# Fitting a two-helix minibinder to a plant MATH domain protein

The target was a MATH domain-containing protein from the Brassicaceae, the mustard family.

Target sequence: MKQGREGREDGKVLKSVQRKLHKDSMGKQYEKRITWVIKNFSSLQTEKIYSDYFVVGGCKWRLTAYPKGYKVDNCLSLFLEVAHHGSLPSGWRRHTRYLLTIVNQHSAKNSKRHESQQWFDKKWPSRGRHSRCSLDELHAADGGFLVNGELKIVAEVDVVEVIGKLDVTEDSSTITEAMDVNEFQLLPSQGKSVRLVFKRHPEIASGFLPKNPVLRTGYMSFLLSLIGTMCQAPHELSKDDISSVYGALEFMTEAGFNLDWLEEKVDELSENKEIGETRLQAMEEELKGLKLRCSDMEALVEMEKARVSSAKSPLTFDDVV

The site lay mainly along a helical stretch of the target, where the hydrophobic V214, L215, Y219 and F222 mixed with the polar T217, S221 and S225. Target residues L187, Q190, N212, Q232, E236 and F251 surrounded it. The binder had 63 residues, forming two helices joined by a loop.

Starting binder: SRRRKLKLLQENLELAQYYIAVFEEELKNPDNSDEDKEQFRKFIVFDRRVERRLKRKIRELLQ

This is the structural model for those sequences.
């Protein structure tokens, strides 16, 4: 079973697999250790920052840091968060033991540690703590927390029990970093496009019916792909392509998207294509007629060449005389 | 440029392939309703068409 199919994914709840994984490590060992280095920490002006996603116990997680504190002043607040928790199916829960460490890089004894074991669910998708040191202590040049402007955070995570669907298999980590735009979970590469769509059409999803998070992602990705199809050069769009676009519009409108603005664009595209085809057909008929007239003229020229050649036959001596 | 155009086509191809894999995995998920699974199948059909188009364009660009 350890071979050979890359991308094999398991959608089942894996409570039994998780018990097996943790039984031999019931001591003080954590299932996974993640190091998060925050560069240029002293110059951060954002309210919060996220780590990359990581997988533990078949579930996706991330760390959230508030460089200036969450609902408190003068500290760093650090949380372990279930990835895409707003998109998980109803009834999900994760029982997870974790140790979050703000590393003192000069002396491990001075590191700030928070260890807990908690259920994560819809009400509590994130768990964490404020640092027990001031921001002055954290930023101190020789205090050991910042080295070369970088702050080091270590998360050690052990998933004890999972209720609900698993996100991924343990061996599936990676470049798939999702982000949330208006309750749609998308890849970072799609973020700019989706933000523009919502900026231009803020009511686009006001009646949108699907609640399944992956289905919501599917519909939005489908919309972006449709728009991309419409951005092709006009010569590359067939009547079949335009027909498919209309089918897609109906499909998305039935799901509750407000897409009148897009339908208008498709109508314009279809009309311009039909006008162009009619014009082309008319030009082709004219060209056919001109070619026929050229052929007729060529025949007349050949006839006249023959007449001229006859008339230029030289006179014989007998003719002259 | 040709290099930039190729990079964009490859990125879009990878995106289509990524979503196909995501939706195919959701077809195996017993928690999804038959209605949701049907929608995932429709997304797969569409993304397969996009994949074929992008592969063709990449081949043409590399000629």
């Amino acid at each position: 079973m350890k071979q050979g199919r890359e991308g094999r994914e398991d959608g089942k709840v894996l409570k039994s697999v998780q018990r097996k994984l943790h039984k031999d490590s019931m001591g003080k060992q954590y299932e996974k250790r993640i190091t998060w280095v925050i560069k240029n920490f002293s110059s951060l002006q954002t309210e919060k920052i996220y780590s990359d996603y990581f997988v533990v116990g078949g579930c996706k997680w991330r760390l959230t840091a508030y460089p200036k504190g969450y609902k408190v002043d003068n500290c760093l607040s650090l949380f372990l968060e279930v990835a895409h928790h707003g998109s998980l199916p109803s009834g999900w829960r994760r029982h997870t033991r974790y140790l979050l460490t703000i590393v003192n890089q000069h002396s491990a004894k001075n590191s700030k540690r928070h260890e807990s074991q908690q259920w994560f669910d819809k009400k509590w998708p994130s768990r964490g703590r404020h640092s027990r040191c001031s921001l002055d202590e954290l930023h101190a040049a020789d205090g050991g927390f910042l080295v070369n402007g970088e702050l080091k955070i270590v998360a050690e995570v052990d998933v004890v029990e999972v209720i609900g669907k698993l996100d991924v298999t343990e061996d599936s980590s990676t470049i798939t970093e999702a982000m949330d735009v208006n309750e749609f979970q998308l890849l970072p590469s799609q973020g700019k496009s989706v933000r523009l769509v919502f900026k231009r059409h803020p009511e686009i999803a006001s009646g949108f019916l699907p609640k399944n998070p992956v289905l919501r992602t599917g519909y939005m990705s489908f919309l972006l792909s449709l728009i991309g199809t419409m951005c092709q050069a006009p010569h590359e769009l067939s009547k079949d392509d335009i027909s498919s676009v209309y089918g897609a519009l109906e499909f998305m409108t039935e799901a509750g998207f407000n897409l009148d603005w897009l339908e208008e664009k498709v109508d314009e595209l279809s009309e311009n294509k039909e006008i162009g085809e009619t014009r082309l057909q008319a030009m082709e008929e004219e060209l056919k007629g001109l070619k026929l007239r050229c052929s007729d003229m060529e025949a007349l020229v050949e006839m006249e060449k023959a007449r001229v050649s006859s008339a230029k036959s030289p006179l014989t001596f007998d003719d002259v005389v | 440029s040709r290099r930039r155009k190729l990079k964009l086509l490859q990125e879009n191809l990878e995106l289509a392939q990524y979503y196909i894999a995501v939706f195919e995995e959701e077809l195996k998920n017993p928690d999804n309703s038959d209605e949701d699974k049907e929608q995932f199948r429709k997304f797969i059909v569409f993304d397969r068409r996009v994949e074929r188009r992008l592969k063709r364009k990449i081949r043409e660009l590399l000629q």

All structures and binding outcomes here came from computation, and none was measured in an experiment. Each mutant was built on the baseline, the best design up to that point, and compared with it.

## Along the first helix

The first mutant changed Q to R at position 10, where the glutamine had no steady contact with the target. Predicted binding stayed about the same, and the baseline was kept. The binder shifted, but the arginine found no partner either, which probably left its charge with little to do.

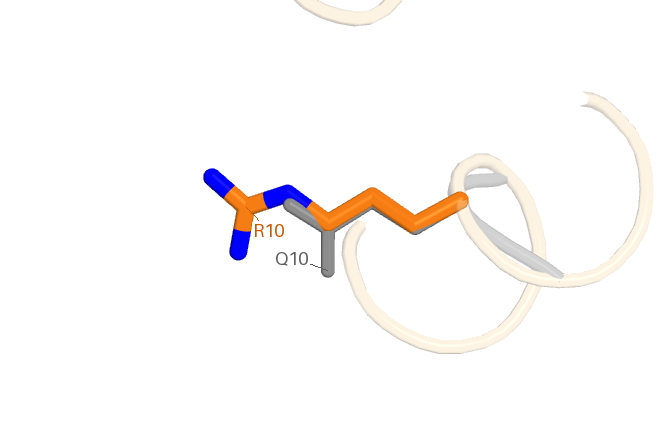
Q to R at position 10, with no target residue near enough to draw; close-ups show the old side chain in gray, the new in orange and target residues in blue. These views use one predicted model apiece and draw its polar contacts as dashes; the text counts only contacts that most of the models share.

Next came K to R at position 28, replacing a lysine that also lacked a steady contact. The swap was predicted to be harmless but no help, and was not kept. The arginine preserved the positive charge and only grazed the target's G86.

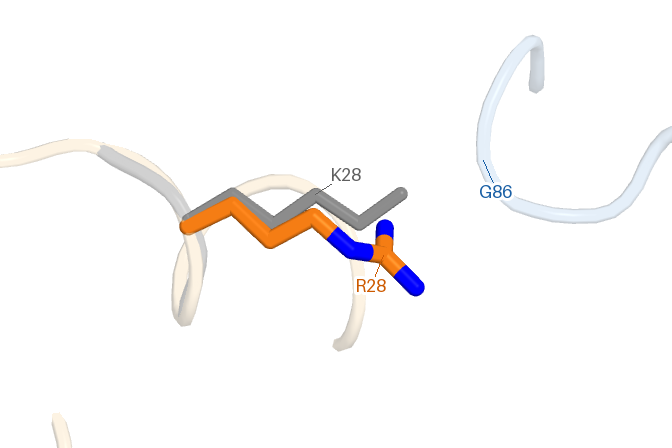
K to R at position 28, with target G86.

One mutant combined Y to Q at position 18 with N to H at position 29. The tyrosine had rested on target L187, while the loop asparagine had no steady contact. Predicted affinity was lower, so both mutations were dropped. The glutamine still met L187, as the binder's Y19 now did too, and the histidine found no partner. A polar amide may cover leucine less well than an aromatic ring does, but neither mutation was tested alone.

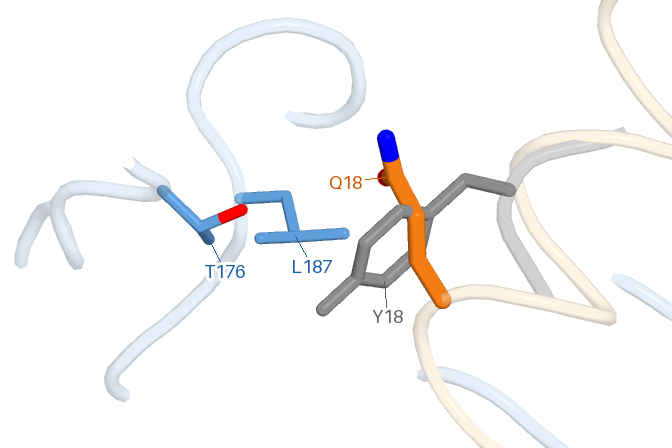
Y to Q at position 18, with target T176 and L187.

## Across the two helices

In the second helix, E to R at position 38 reversed the charge of a residue with no steady target contact. Computed binding went up, and this mutant became the baseline.

The arginine only brushed target F251, but the binder settled differently. Its Y19 gained contact with target L187, its Q39 packed against Y219, and its F46 reached L226. Meanwhile, binder L15 and F23 lost contact with target L187 and V214, respectively. The benefit may have come from this repositioning or from the altered charge, since the direct contact was so light.

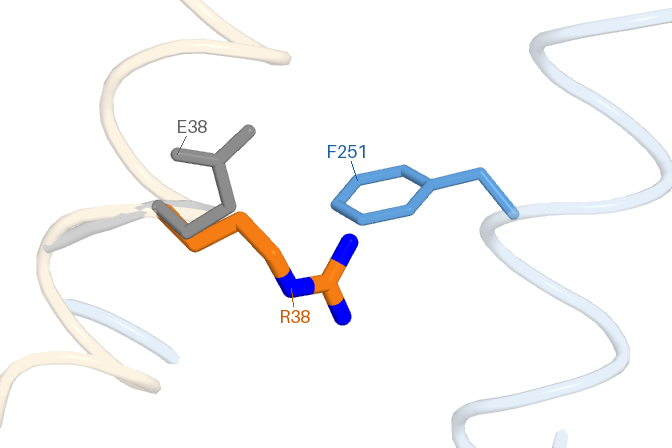
E to R at position 38, with target F251.

Back in the first helix, Y to N at position 19 was paired with E to Q at position 26. The tyrosine had lain across target L187, Q190, T217 and S221 and hydrogen-bonded to Q190, and the glutamate had leaned on V214. Predicted binding was far weaker, and the pair was discarded.

The glutamine kept the V214 contact, but the asparagine hardly reached target S221 and S225. As the binder moved, its F46 left target S225, and its R49 lost a salt bridge to D241 while gaining a hydrogen bond to S244. Losing the tyrosine was the likelier cause, though unproven: asparagine is too short to supply both a broad surface and a far-reaching hydrogen bond.

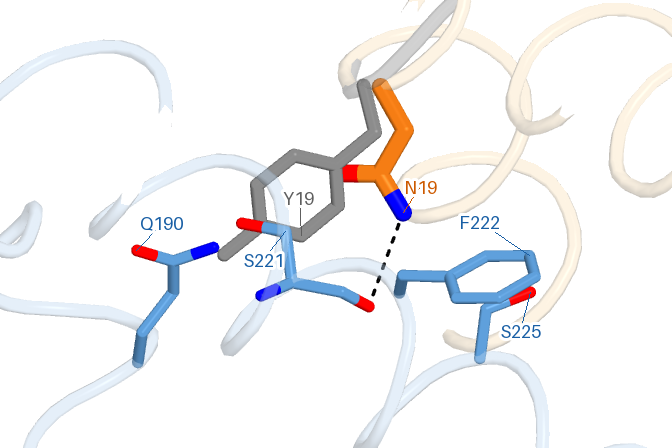
Y to N at position 19, with target Q190, S221, F222 and S225.

E to D at position 14 shortened an acidic side chain that had no steady partner. Computed binding hardly changed, and the baseline stood. The aspartate also stayed clear of the target, and the loss of a contact between binder R49 and target D240 seemed to matter little.

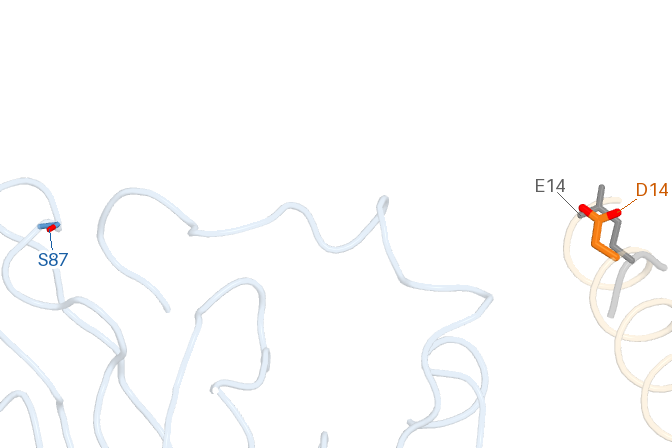
E to D at position 14, with target S87.

## The hydrophobic contacts and their borders

F to I at position 40 replaced a ring that sat against target V214 and L215. The mutation was predicted to be harmful and was left behind. The isoleucine held only L215, although binder F23 regained V214 in the shifted pose. Hydrophobicity alone was apparently not enough, as the smaller, branched side chain did not span both target residues.

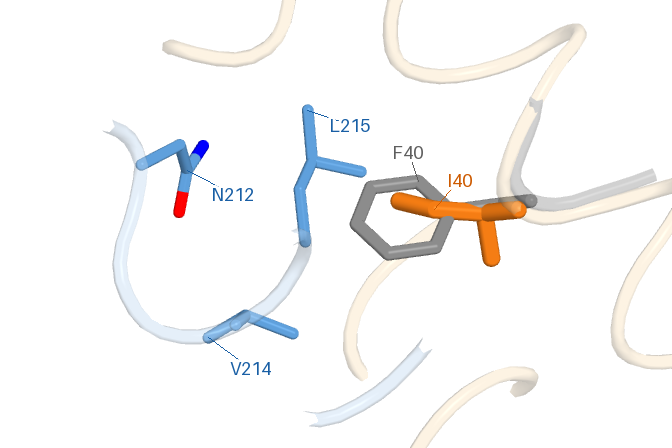
F to I at position 40, with target N212, V214 and L215.

Its neighbor was changed next, Q to M at position 39. The glutamine had touched target L215, Y219 and F251, with a hydrogen bond to Y219. Predicted affinity was roughly level, so the glutamine stayed. Methionine retained L215 and F251 but lost Y219, and several contacts changed elsewhere as the binder moved. A greasier side chain may have made up for the missing hydrogen bond.

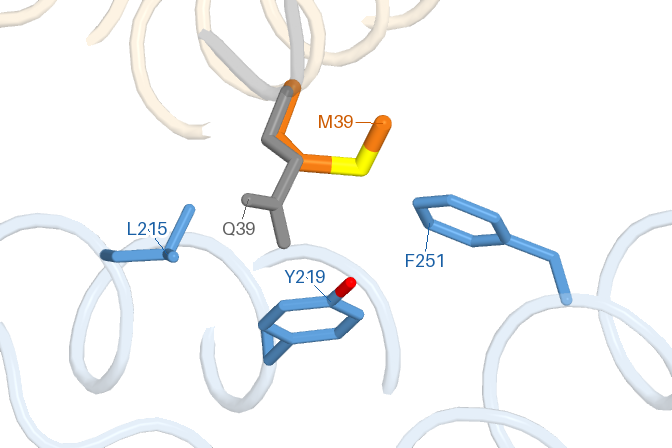
Q to M at position 39, with target L215, Y219 and F251.

Y to W at position 18 enlarged the ring lying on target L187. Computed binding went down, and the mutation was rejected. Tryptophan touched the same leucine, so the contacts did not explain the drop. Along with the earlier glutamine mutant, this hinted that tyrosine's particular size and shape suited the spot.

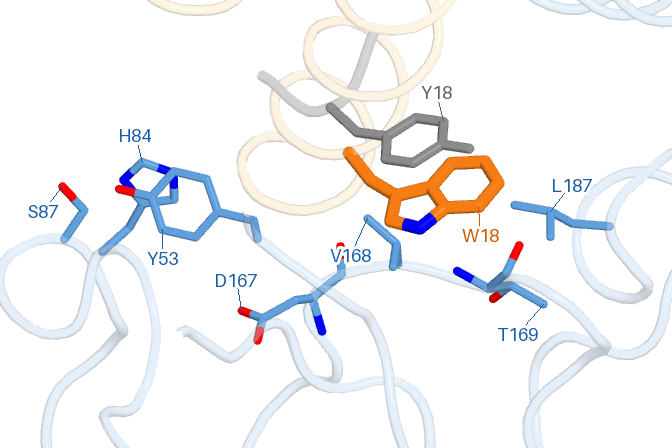
Y to W at position 18, with target Y53, H84, S87, D167, V168, T169 and L187.

## The loop beside target N212

N to K at position 32 replaced a loop asparagine that hydrogen-bonded to target N212. Predicted binding was weaker, so the baseline remained. The lysine made only glancing contact, and the binder's D36 lost its own hydrogen bond to N212. A short amide probably fitted this polar cluster better than a long, flexible, charged chain.

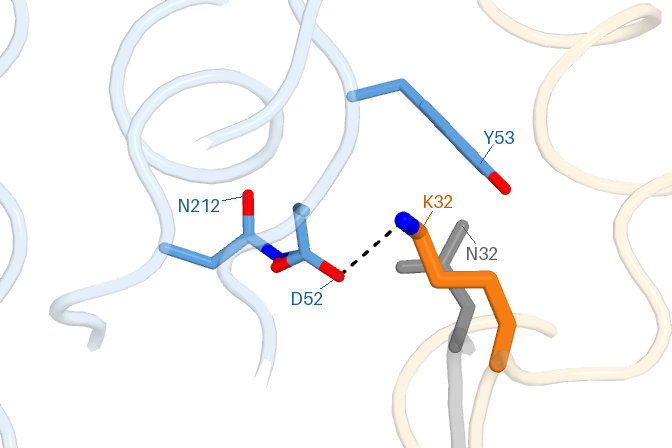
N to K at position 32, with target D52, Y53 and N212.

Another mutant joined N to T at position 29 with D to E at position 36. The asparagine had no steady contact, while the aspartate bonded to target N212 and touched L215. Together they were predicted to be harmless, with no gain, and neither was carried forward. The threonine stayed free of the target. The glutamate lost L215 in a shifted pose but kept the hydrogen bond, which may have been the more important job.

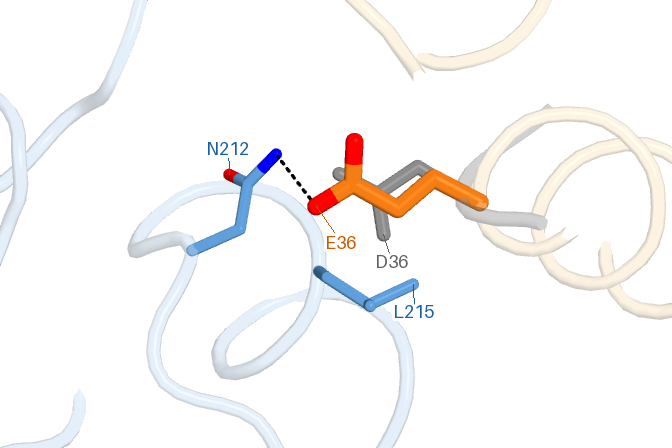
D to E at position 36, with target N212 and L215.

N to T at position 32 put a small polar residue in place of the asparagine bonded to target N212. Predicted affinity was lower, and the asparagine was retained. Threonine made no steady contact, and the binder moved, loosening its Q39 against target Y219 and rearranging the contacts of its R49. Both replacements at position 32 had lost the hydrogen bond, suggesting that asparagine's reach and geometry mattered.

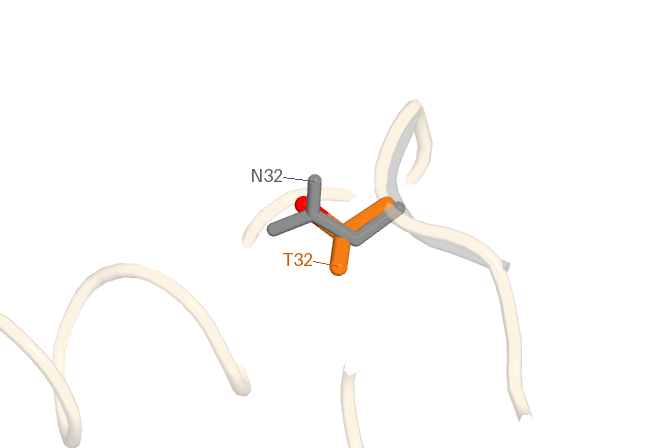
N to T at position 32, with no target residue near enough to draw.

## Around target F222, S225 and F251

V to H at position 50 altered a residue that just skimmed target T229. Computed binding was essentially unchanged, and the baseline held. The histidine lightly touched S225 and T229, while binder F46 traded target S225 and L226 for F251. Position 50 seemed peripheral enough to accept either side chain.

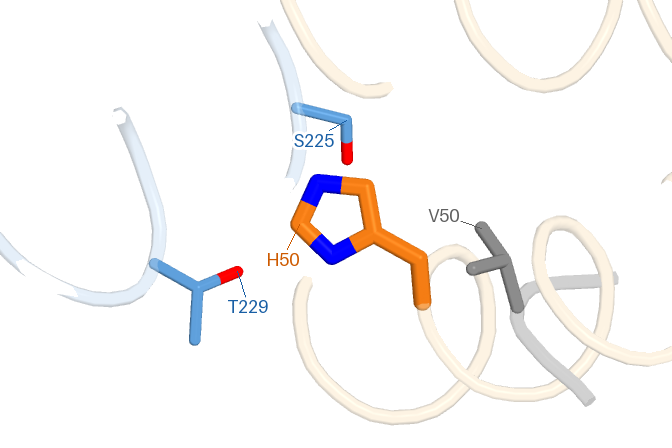
V to H at position 50, with target S225 and T229.

E to Q at position 26 returned, this time with K to V at position 42. The glutamate had rested on target V214 and the lysine on F251. The pair was predicted to be helpful and became the new baseline.

Both new residues kept those partners. In addition, binder F46 reached target S244, and binder D47 formed a hydrogen bond to S225. Each mutation removed a charge beside a hydrophobic target residue, which could have made burial easier, but the credit could not be divided. The result also strengthened the suspicion that position 19 had caused the earlier large drop.

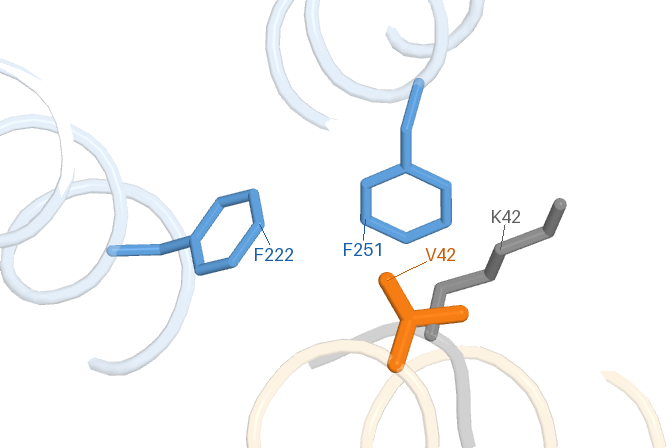
K to V at position 42, with target F222 and F251.

F to N at position 46 replaced a ring touching target F222, S225, L226, S244 and A248. Predicted binding was stronger, and the mutation was kept.

The asparagine stayed against F222 and hydrogen-bonded to S225, taking over from binder D47. In the shifted pose, binder F23 regained target V214 and binder R53 bonded to Q232, while binder R49 left S244. A small amide may have matched the serine's hydroxyl better and let the helices settle more comfortably, despite covering less surface.

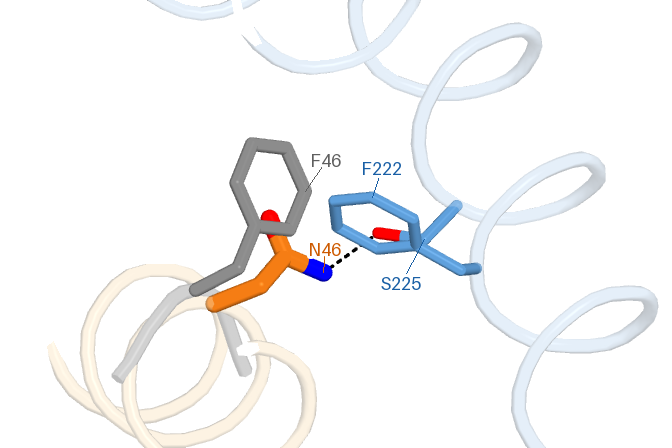
F to N at position 46, with target F222 and S225.

## What the target wants from a binder

The best design carried E to Q at position 26, E to R at position 38, K to V at position 42 and F to N at position 46. Its predicted binding was far stronger than the starting binder's, and its interface was modelled with confidence.

Final binder: SRRRKLKLLQENLELAQYYIAVFEEQLKNPDNSDEDKRQFRVFIVNDRRVERRLKRKIRELLQ

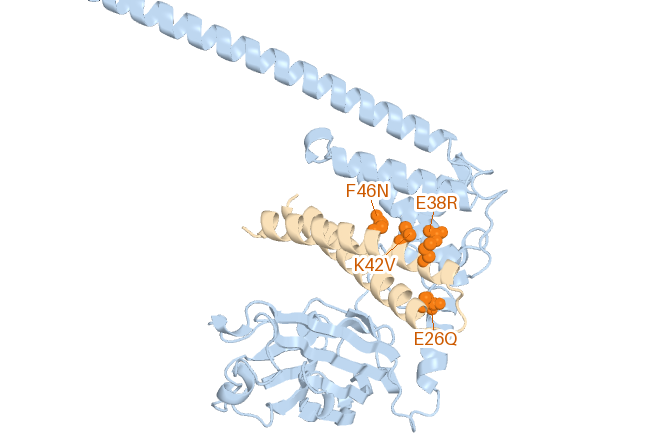
The final complex, with the target in pale blue, the binder in pale orange and side chains that differ from the start as orange spheres.

The predictions favored an aromatic core, with binder Y18 on target L187, binder Y19 across target Q190, T217 and S221, and binder F40 spanning target V214 and L215. Binder F23 and F43 also covered the helix around target G218, though neither was mutated.

Around that core, they favored well-placed polar groups: asparagine at binder position 32 and an acid at 36 for target N212, and asparagine at 46 for target S225. Binder R53 and K57, also untested, met target Q232 and E236. Arginine was preferred to glutamate at binder position 38, and uncharged residues at 26 and 42 were favored as a pair. Positions 10, 14, 28, 39 and 50 tolerated the swaps tried.

The predictions argued against shrinking the ring at binder position 40, enlarging the one at 18, or losing the hydrogen bond from 32. Small polar replacements for the tyrosines at 18 and 19 also looked worth avoiding, although that evidence came from double mutants.